# Reading a Helix Lined with Acids: A Nanobody Against a DUF982 Domain

Some protein surfaces ask a binder for two opposite things at once. This one is mostly a helix, where greasy side chains sit shoulder to shoulder with acidic ones, and it runs out into a loop at the very end of the chain that carries another acid. A binder has to cover the nonpolar patches without stranding the charges, and it has to bring positive or neutral polar groups to the acids without losing its grip on the grease.

The target is a DUF982 domain-containing protein from an unclassified Mesorhizobium; DUF marks a domain of unknown function. The binder is a nanobody, a single antibody domain that reaches its target with three loops, CDR1, CDR2 and CDR3. Everything below, structures and outcomes alike, was computed, and nothing was measured in a laboratory.

Target sequence: MTPAIEKTTLGAIVGIGLQMPDGSPVRLVDAAKVCWVVWPACIDDQAAVYLNEAEALYDLDRQIERETE

Starting nanobody: DVQLVESGGGLVQAGGSLRVSCAASGRTSSILSMGWFRQAPGKEREFVAAIRLYIRRTYYADSVKGRFTISRDSAKNTVYLQMNSLKPEDTAVYYCAAESIYSPGDVRNPSNYDYWGQGTQVTVSS

Predicted starting complex, target first:
Amino acid sequence: MTPAIEKTTLGAIVGIGLQMPDGSPVRLVDAAKVCWVVWPACIDDQAAVYLNEAEALYDLDRQIERETE
Amino acid sequence: DVQLVESGGGLVQAGGSLRVSCAASGRTSSILSMGWFRQAPGKEREFVAAIRLYIRRTYYADSVKGRFTISRDSAKNTVYLQMNSLKPEDTAVYYCAAESIYSPGDVRNPSNYDYWGQGTQVTVSS
């Protein structure tokens, strides 16, 4: 599967069992906050959540490069 | 949605240098990579160089390694191809291309590029 990026909200990622990149839980007061999820190609790797688009795109670009090298 | 405009092509003597540019405009936040391809008359289009924009990793065809350098303007969505030690064999139309977040893959494969410029002619005289 190809790595992918999704723009969503922190509330939405709680609903699918994701948490902040540092492993901390998403606070309820932050539920409407925009975030980016980077979905890995490997089922064994965890999806990553970012609050900054550029950081998410960096991770996506790195993962794509890894899958094509 | 994304437009690519090449510039800087021209006529140059063998051994000379030339810099071509590609400016991207529109929805540029969806672009992961930019690359250069070239096509000489009667030949298939071939990969020249590419850069993954966020990790800044560069890639070159073997035929241009050590002579060509791809770079990115950190303030703009513009990439450059500095072509040094030019040979008549480098004569071609040079096309800029951009790979989006929706079709990511090997930067050397032209089928992974969603957007293409109109091309700029580079002619190297002997």

Residues are numbered straight along each chain as shown, not by an antibody scheme.

In the starting model, CDR2 did much of the work. Binder Arg52 and Arg57 formed salt bridges with target Asp61 and Glu65, while Tyr54 and Ile55 lay against the helix around Leu57, Tyr58 and Asp61. Leu32 in CDR1 met target Leu60. From CDR3, Ile101 touched Ile5 and Leu60, Pro104 touched Thr2 and Ile64, and Asp106 rested on Thr68. This was the first reference; each candidate was compared with the best design so far.

## CDR2 on the helix

The first candidate carried Ile55Phe. Ile55 sat in CDR2 against target Tyr58, Asp61, Arg62 and Glu65, and its backbone hydrogen-bonded to Asp61. With Ile55Phe applied to the binder, binding was predicted to go down, so the reference stayed as it was. The model could not place Phe55 reliably, so its contacts are unknown. One possible reason is size: an aromatic ring is bulkier than the isoleucine side chain it replaced.

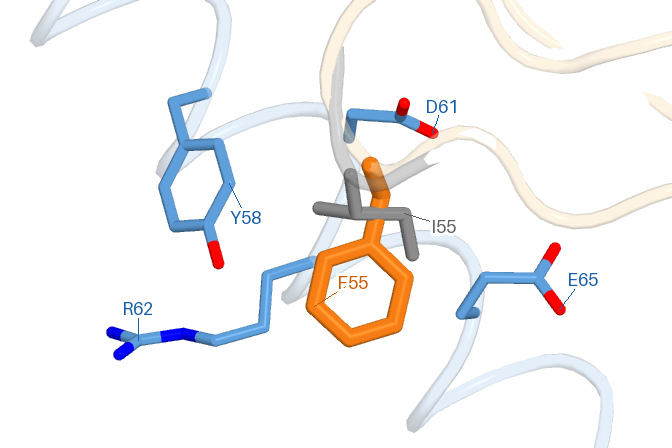
Ile55Phe in CDR2, with the old side chain in gray, the new one in orange and target residues Tyr58, Asp61, Arg62 and Glu65 in blue. Only one of the repeated predictions is pictured each time, with dashes for its possible hydrogen bonds; some don't hold up in repeat predictions, and the text doesn't count them.

## CDR3 at the end of the target chain

The next candidate, Val107Thr, moved to CDR3. Val107 had no steady contact with the target. Against this target, the Val107Thr variant was predicted to perform better than the reference, and it became the new one. Thr107 hydrogen-bonded to target Glu69 through both its backbone and its side chain. Binder Arg52 added a salt bridge to Glu69 and Tyr59 came to rest on it, although Asp106 now sat near that same acid, like charge facing like. The likely gain was polarity: threonine has a hydroxyl to offer Glu69, and valine has nothing comparable.

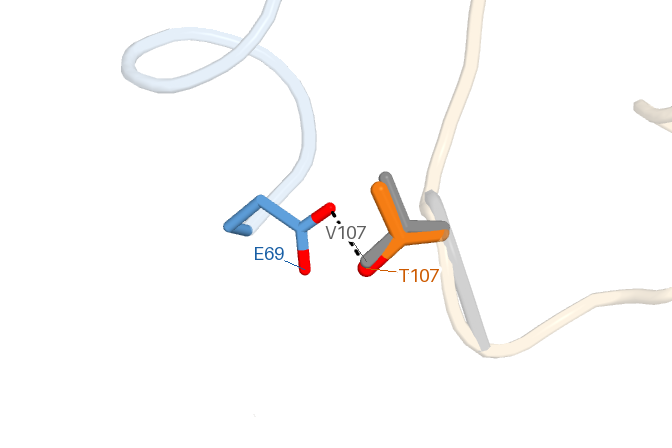
Val107Thr in CDR3, drawn with target Glu69.

A triple substitution followed: Tyr54Met + Asp106Met + Thr107Ser. In the reference, Tyr54 covered target Leu57, Tyr58 and Asp61 and hydrogen-bonded to Asp61 through its backbone; Asp106 faced Glu69; Thr107 held Glu69 by hydrogen bonds. Summed up in a word, the predicted result was worse, and by a wide margin. The reference was kept. None of the three new side chains could be placed with confidence, and with all of them changed together, the loss cannot be assigned to any one.

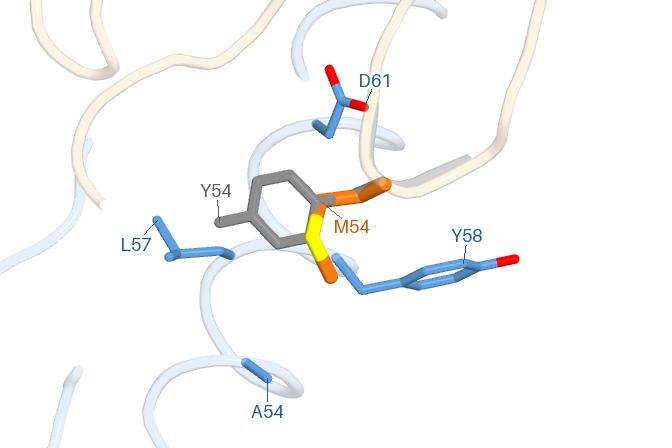
Tyr54Met, laid onto the earlier design's pose, with target Ala54, Leu57, Tyr58 and Asp61.

## CDR1 and CDR2 side by side

Another triple came next: Leu32Arg + Ile55Thr + Tyr59Ser. Leu32 touched target Leu60, Ile55 covered Tyr58, Asp61, Arg62 and Glu65, and Tyr59 lay on Glu69. Within the binding region, this combination was predicted to disfavor binding strongly, and the reference did not change. Again there was no dependable placement for the new residues. All three substitutions exchanged a largely nonpolar side chain for a more polar one, which may have cost nonpolar contact, but the trio does not show which change mattered most.

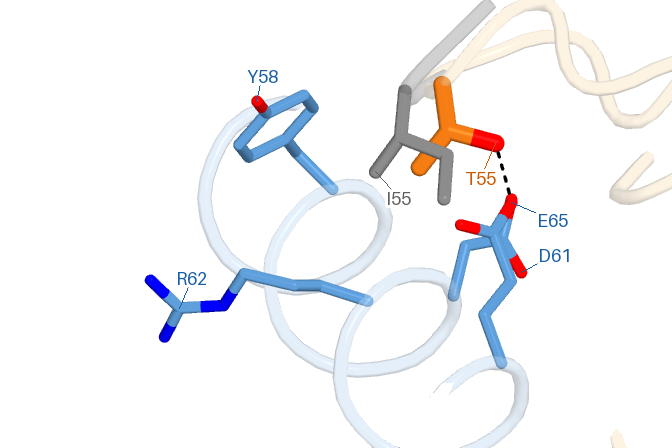
Ile55Thr in CDR2, with target Tyr58, Asp61, Arg62 and Glu65.

Arg56Gly was tried alone. Arg56 belongs to CDR2 but made no steady contact with the target. Introducing Arg56Gly was predicted to lower affinity by a large amount, so Arg56 stayed. The model gave no trustworthy position for Gly56, and the contacts do not explain the size of the drop.

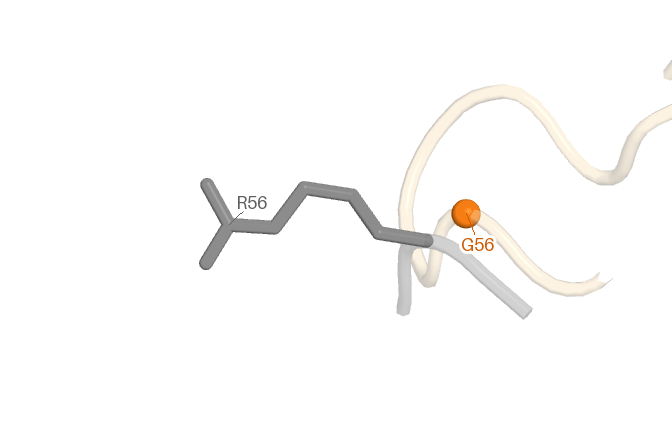
Arg56Gly in CDR2, where no target residue lies close enough to be drawn.

## CDR3, from its edge to its contact points

Glu99Gln changed a CDR3 residue that also had no steady contact with the target. Predicted affinity after Glu99Gln stood about level with that of the reference, and the substitution was not carried forward. Gln99 made no steady contact either, which fits a flat result.

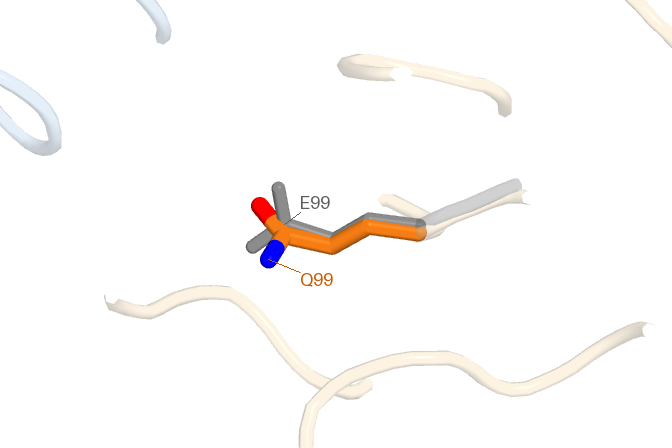
Glu99Gln in CDR3, with no target residue near enough to be drawn.

Leu53Ile + Thr107Val paired a CDR2 change with a return to valine in CDR3. Leu53 only grazed target Asp61, while Thr107 held Glu69 through its hydrogen bonds. With both applied, binding was predicted to go down, and the reference stood. Ile53 grazed Asp61 just as before, but Val107 lost its steady contact with the target. Arg52 gave up its salt bridge to Glu69 and picked up a hydrogen bond to Thr68, and Tyr59 left Glu69 for a hydrogen bond to Glu65. The weaker hold on Glu69 is a plausible cause, though the pair does not separate the two substitutions.

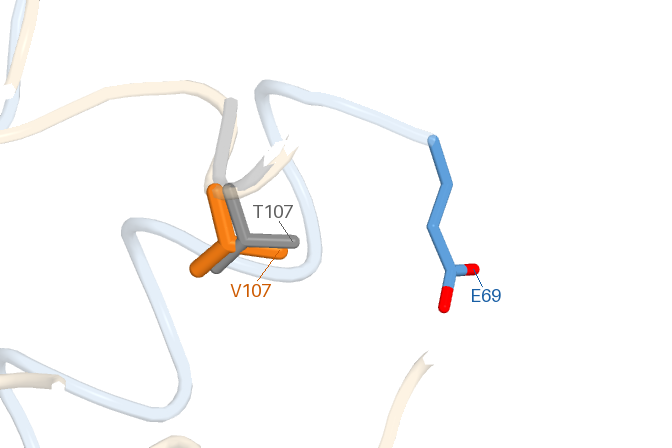
Thr107Val in CDR3, drawn with target Glu69.

The next candidate combined Glu99Gln + Asp106Asn + Asp114Ala. Glu99 and Asp114 had no steady contact with the target, while Asp106 sat near Glu69 with the same negative charge. Against this target, the triple variant was predicted to perform far better than the reference, and all three substitutions were carried forward. Asn106 hydrogen-bonded to Thr68 through its backbone, and its side chain bonded to the backbone of Thr68 and to Glu69. Replacing an acid with a neutral amide probably eased a repulsion, but the three changes arrived together and the credit cannot be divided.

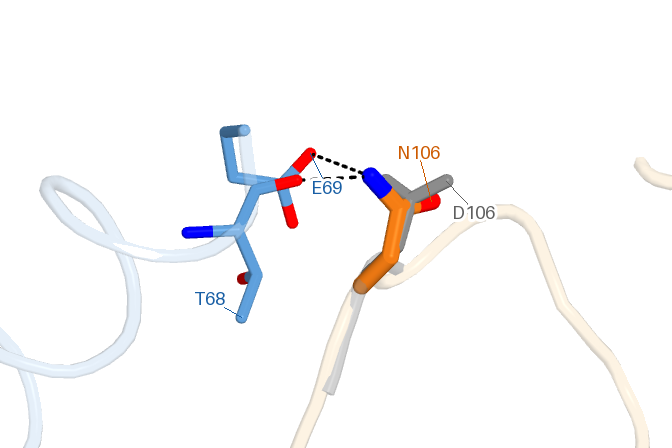
Asp106Asn in CDR3, with target Thr68 and Glu69.

## CDR2 at Tyr54 and Tyr59

Tyr54Met now stood alone. Tyr54 still covered target Leu57, Tyr58 and Asp61, with its backbone bonded to Asp61. In a word, the prediction for Tyr54Met was worse, and tyrosine was retained. Met54 kept all of those contacts and even reached Ala54, so a tally of neighbors does not account for the loss. What methionine lacks is the aromatic ring, which may be what this spot rewards.

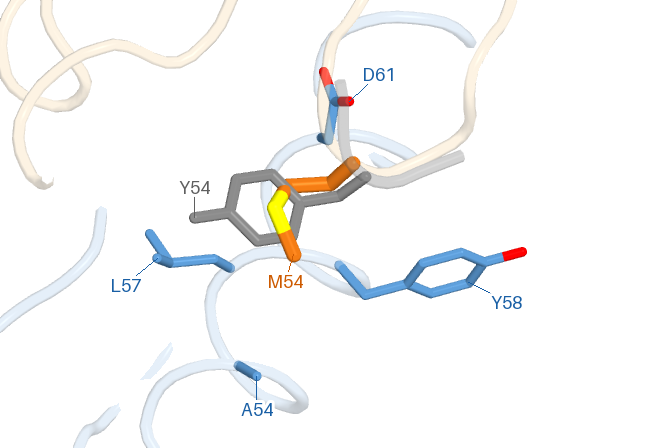
Tyr54Met in CDR2, with target Ala54, Leu57, Tyr58 and Asp61.

Tyr54Ile + Tyr59Arg tested two tyrosines together, the first on the helix as before and the second resting on Glu69. Within the binding region, the pair was predicted to disfavor binding strongly, and it was dropped. Arg59 did form salt bridges with Glu65 and Glu69. Ile54, however, lost the backbone hydrogen bond to Asp61, Leu32 came away from Leu60, and Asn106 lost its backbone bond to Thr68. The new charge pairs apparently did not make up for those losses.

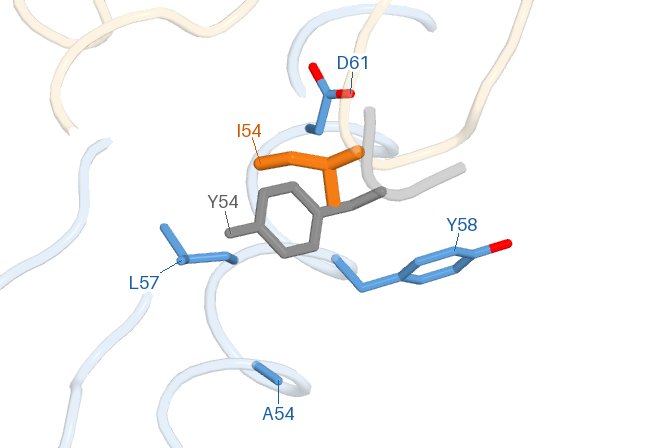
Tyr54Ile in CDR2, with target Ala54, Leu57, Tyr58 and Asp61.

Tyr59Gln + Thr107Val changed two residues that met at the same acid: Tyr59 rested on Glu69, and Thr107 was hydrogen-bonded to it. Introducing the pair was predicted to raise affinity, and both substitutions were carried forward. Gln59 formed a hydrogen bond with Glu69, while Val107 merely brushed it. Perhaps the glutamine's polar contact made the threonine's less necessary, but neither change was tested alone in this setting.

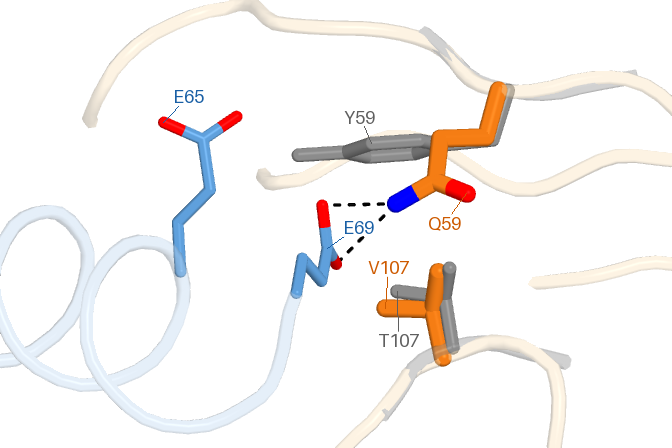
Tyr59Gln + Thr107Val, with target Glu65 and Glu69.

## The CDR3 glycine and the CDR1 leucine

Gly105Ala added a single methyl group in CDR3, where Gly105 lightly touched target Ile64 and Thr68. Predicted affinity after Gly105Ala stood far below that of the reference, so glycine stayed. Ala105 had no reliable placement. There may simply be no room for a side chain here, however small.

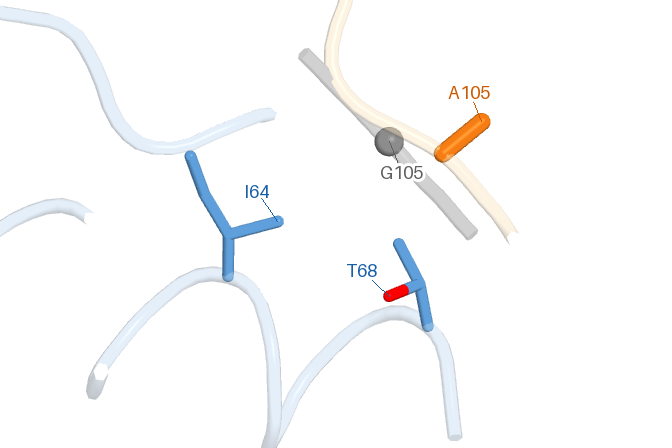
Gly105Ala in CDR3, with target Ile64 and Thr68.

Leu32Phe enlarged the nonpolar side chain in CDR1, where Leu32 met target Leu60 and Asp61. With Leu32Phe applied, binding was predicted to go down sharply, and leucine was kept. Phe32 held both contacts and added Leu57, but elsewhere Tyr54 lost Tyr58, Ile101 lost Ile5, and Asn106 lost its backbone bond to Thr68. The bulkier ring may have cost more among its neighbors than it gained for itself.

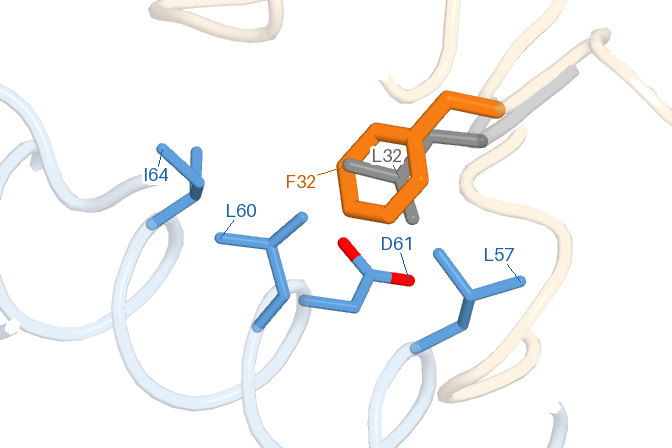
Leu32Phe in CDR1, with target Leu57, Leu60, Asp61 and Ile64.

## Ile55, Asn106 and Tyr54 revisited

Ile55Thr + Asn106Gly altered CDR2 and CDR3 together. Ile55 covered target Tyr58, Asp61, Arg62 and Glu65, and Asn106 was bonded to Thr68 through both backbone and side chain. Against this target, the pair was predicted to perform far worse than the reference, which remained in place. Thr55 kept its backbone bond to Asp61 but lost Glu65, and Gly106 only skimmed Thr68. Glycine has no side chain with which to hydrogen-bond, a likely part of the loss, though the two effects cannot be separated.

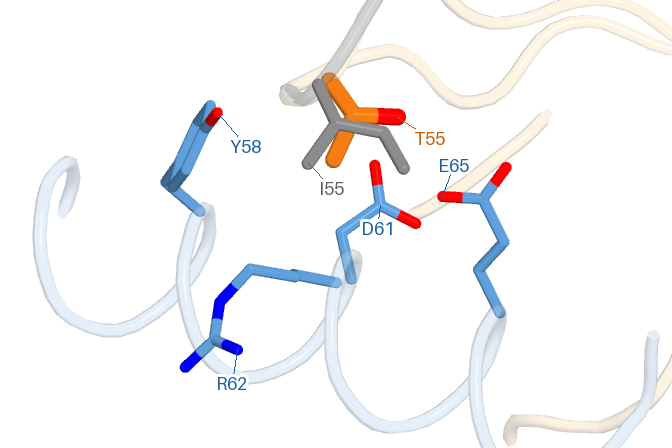
Ile55Thr in CDR2, with target Tyr58, Asp61, Arg62 and Glu65.

Tyr54Arg placed a positive charge where Tyr54 lay over Leu57, Tyr58 and Asp61. In a word, the predicted outcome was worse, and markedly so; tyrosine stayed. Arg54 could not be positioned with confidence. An acid nearby was evidently not enough to favor arginine, perhaps because the site also needs an aromatic surface.

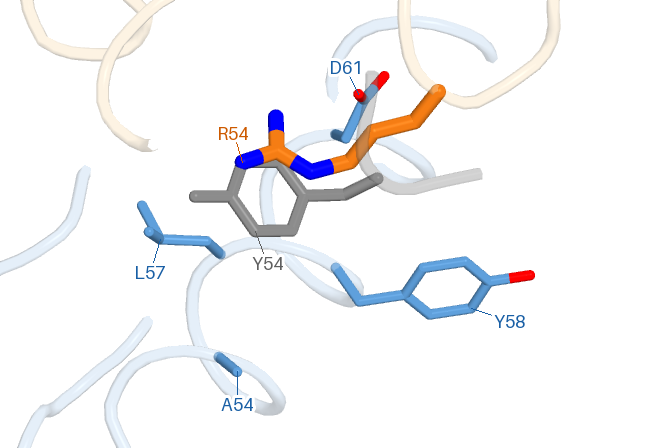
Tyr54Arg in CDR2, with target Ala54, Leu57, Tyr58 and Asp61.

Ile55Ser + Asn106Gly touched the same two positions as the earlier pair, starting from the same contacts. Within the binding region, it was predicted to disfavor binding strongly, and the reference was unchanged. Ser55 kept Tyr58, Asp61 and Arg62 but not Glu65, and Gly106 just grazed Ile64 and Thr68. Binder Arg57 also drifted close to target Arg62, two positive charges together. Serine's small polar side chain offers less nonpolar cover than isoleucine, but here too the glycine clouds the reading.

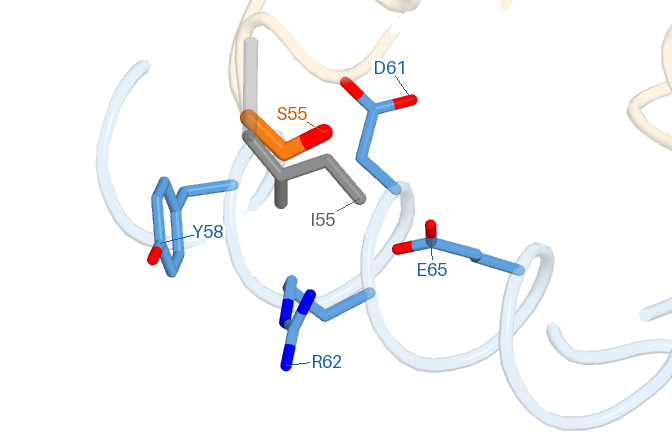
Ile55Ser in CDR2, with target Tyr58, Asp61, Arg62 and Glu65.

## CDR3 beside Ile64

Val107His replaced the valine that brushed Glu69. Introducing Val107His was predicted to lower affinity by a large amount, and valine was kept. His107 settled against Ile64, while Asn106 lost both of its hydrogen bonds to Thr68 and Ile101 lost Ile5. The larger side chain may have disturbed its neighbors.

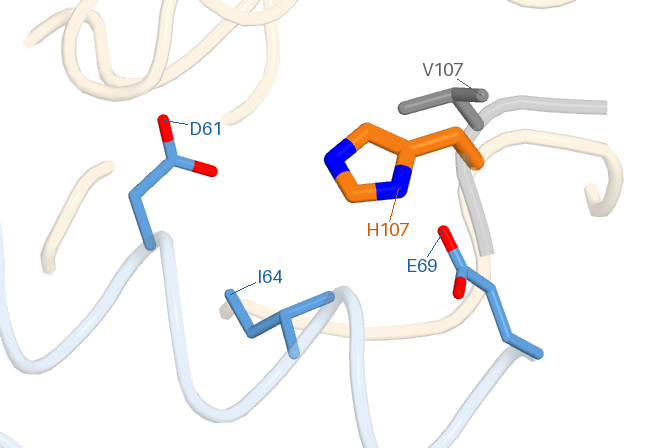
Val107His in CDR3, with target Asp61, Ile64 and Glu69.

Pro104Asp exchanged a nonpolar CDR3 residue, resting on target Ile64, for an acid. Predicted affinity after Pro104Asp stood far below that of the reference, so proline stayed. Asp104 had no dependable position. A negative charge is a poor match for a nonpolar neighbor on a surface already rich in acids, which probably contributed.

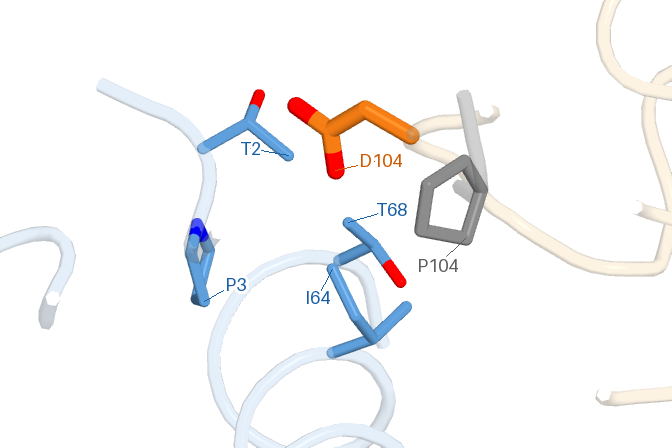
Pro104Asp in CDR3, laid onto the earlier design's pose, with target Thr2, Pro3, Ile64 and Thr68.

## The finished design

The best design overall was the one reached with Tyr59Gln + Thr107Val. Compared with the starting nanobody, it carries Tyr59Gln, Glu99Gln, Asp106Asn and Asp114Ala; position 107 is valine again, as at the start. It was predicted to bind far better than the starting design, in a confidently modelled complex.

Final nanobody: DVQLVESGGGLVQAGGSLRVSCAASGRTSSILSMGWFRQAPGKEREFVAAIRLYIRRTQYADSVKGRFTISRDSAKNTVYLQMNSLKPEDTAVYYCAAQSIYSPGNVRNPSNYAYWGQGTQVTVSS

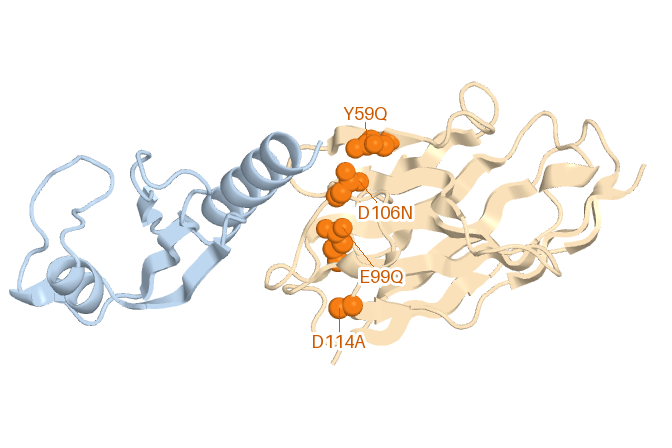
The whole final complex, target in pale blue and binder in pale orange, with the side chains that differ from the start shown as orange spheres.

## What this target wants from a binder

The predictions favor a snug nonpolar and aromatic core. Position 54 carries much of it and seems to need tyrosine: methionine and arginine each lost ground alone, and isoleucine did so in a pair. Position 55 favors isoleucine. Phenylalanine was worse alone, while threonine and serine appeared only in losing combinations. Leucine at 32 and proline at 104 are also favored, and glycine at 105 appears to leave no room for even a methyl group.

Around that core, the target's acids call for positive or neutral polar partners. Arg52 and Arg57 pair with Asp61, Glu65 and Glu69 in the final model, though neither was ever varied. Asparagine at 106 and glutamine at 59 both look well suited to the chain end, with the caution that each arrived alongside other changes. Position 107 depends on its surroundings: threonine helped early, valine served later beside Gln59, and histidine was strongly disfavored.

The things to avoid are acids facing Glu69 or Ile64, oversized side chains in tight places, and the assumption that any new contact is a gain. Several losing candidates added contacts or salt bridges while loosening others. Arg56 is a reminder too: it touched nothing steadily, yet the predictions favor leaving it alone.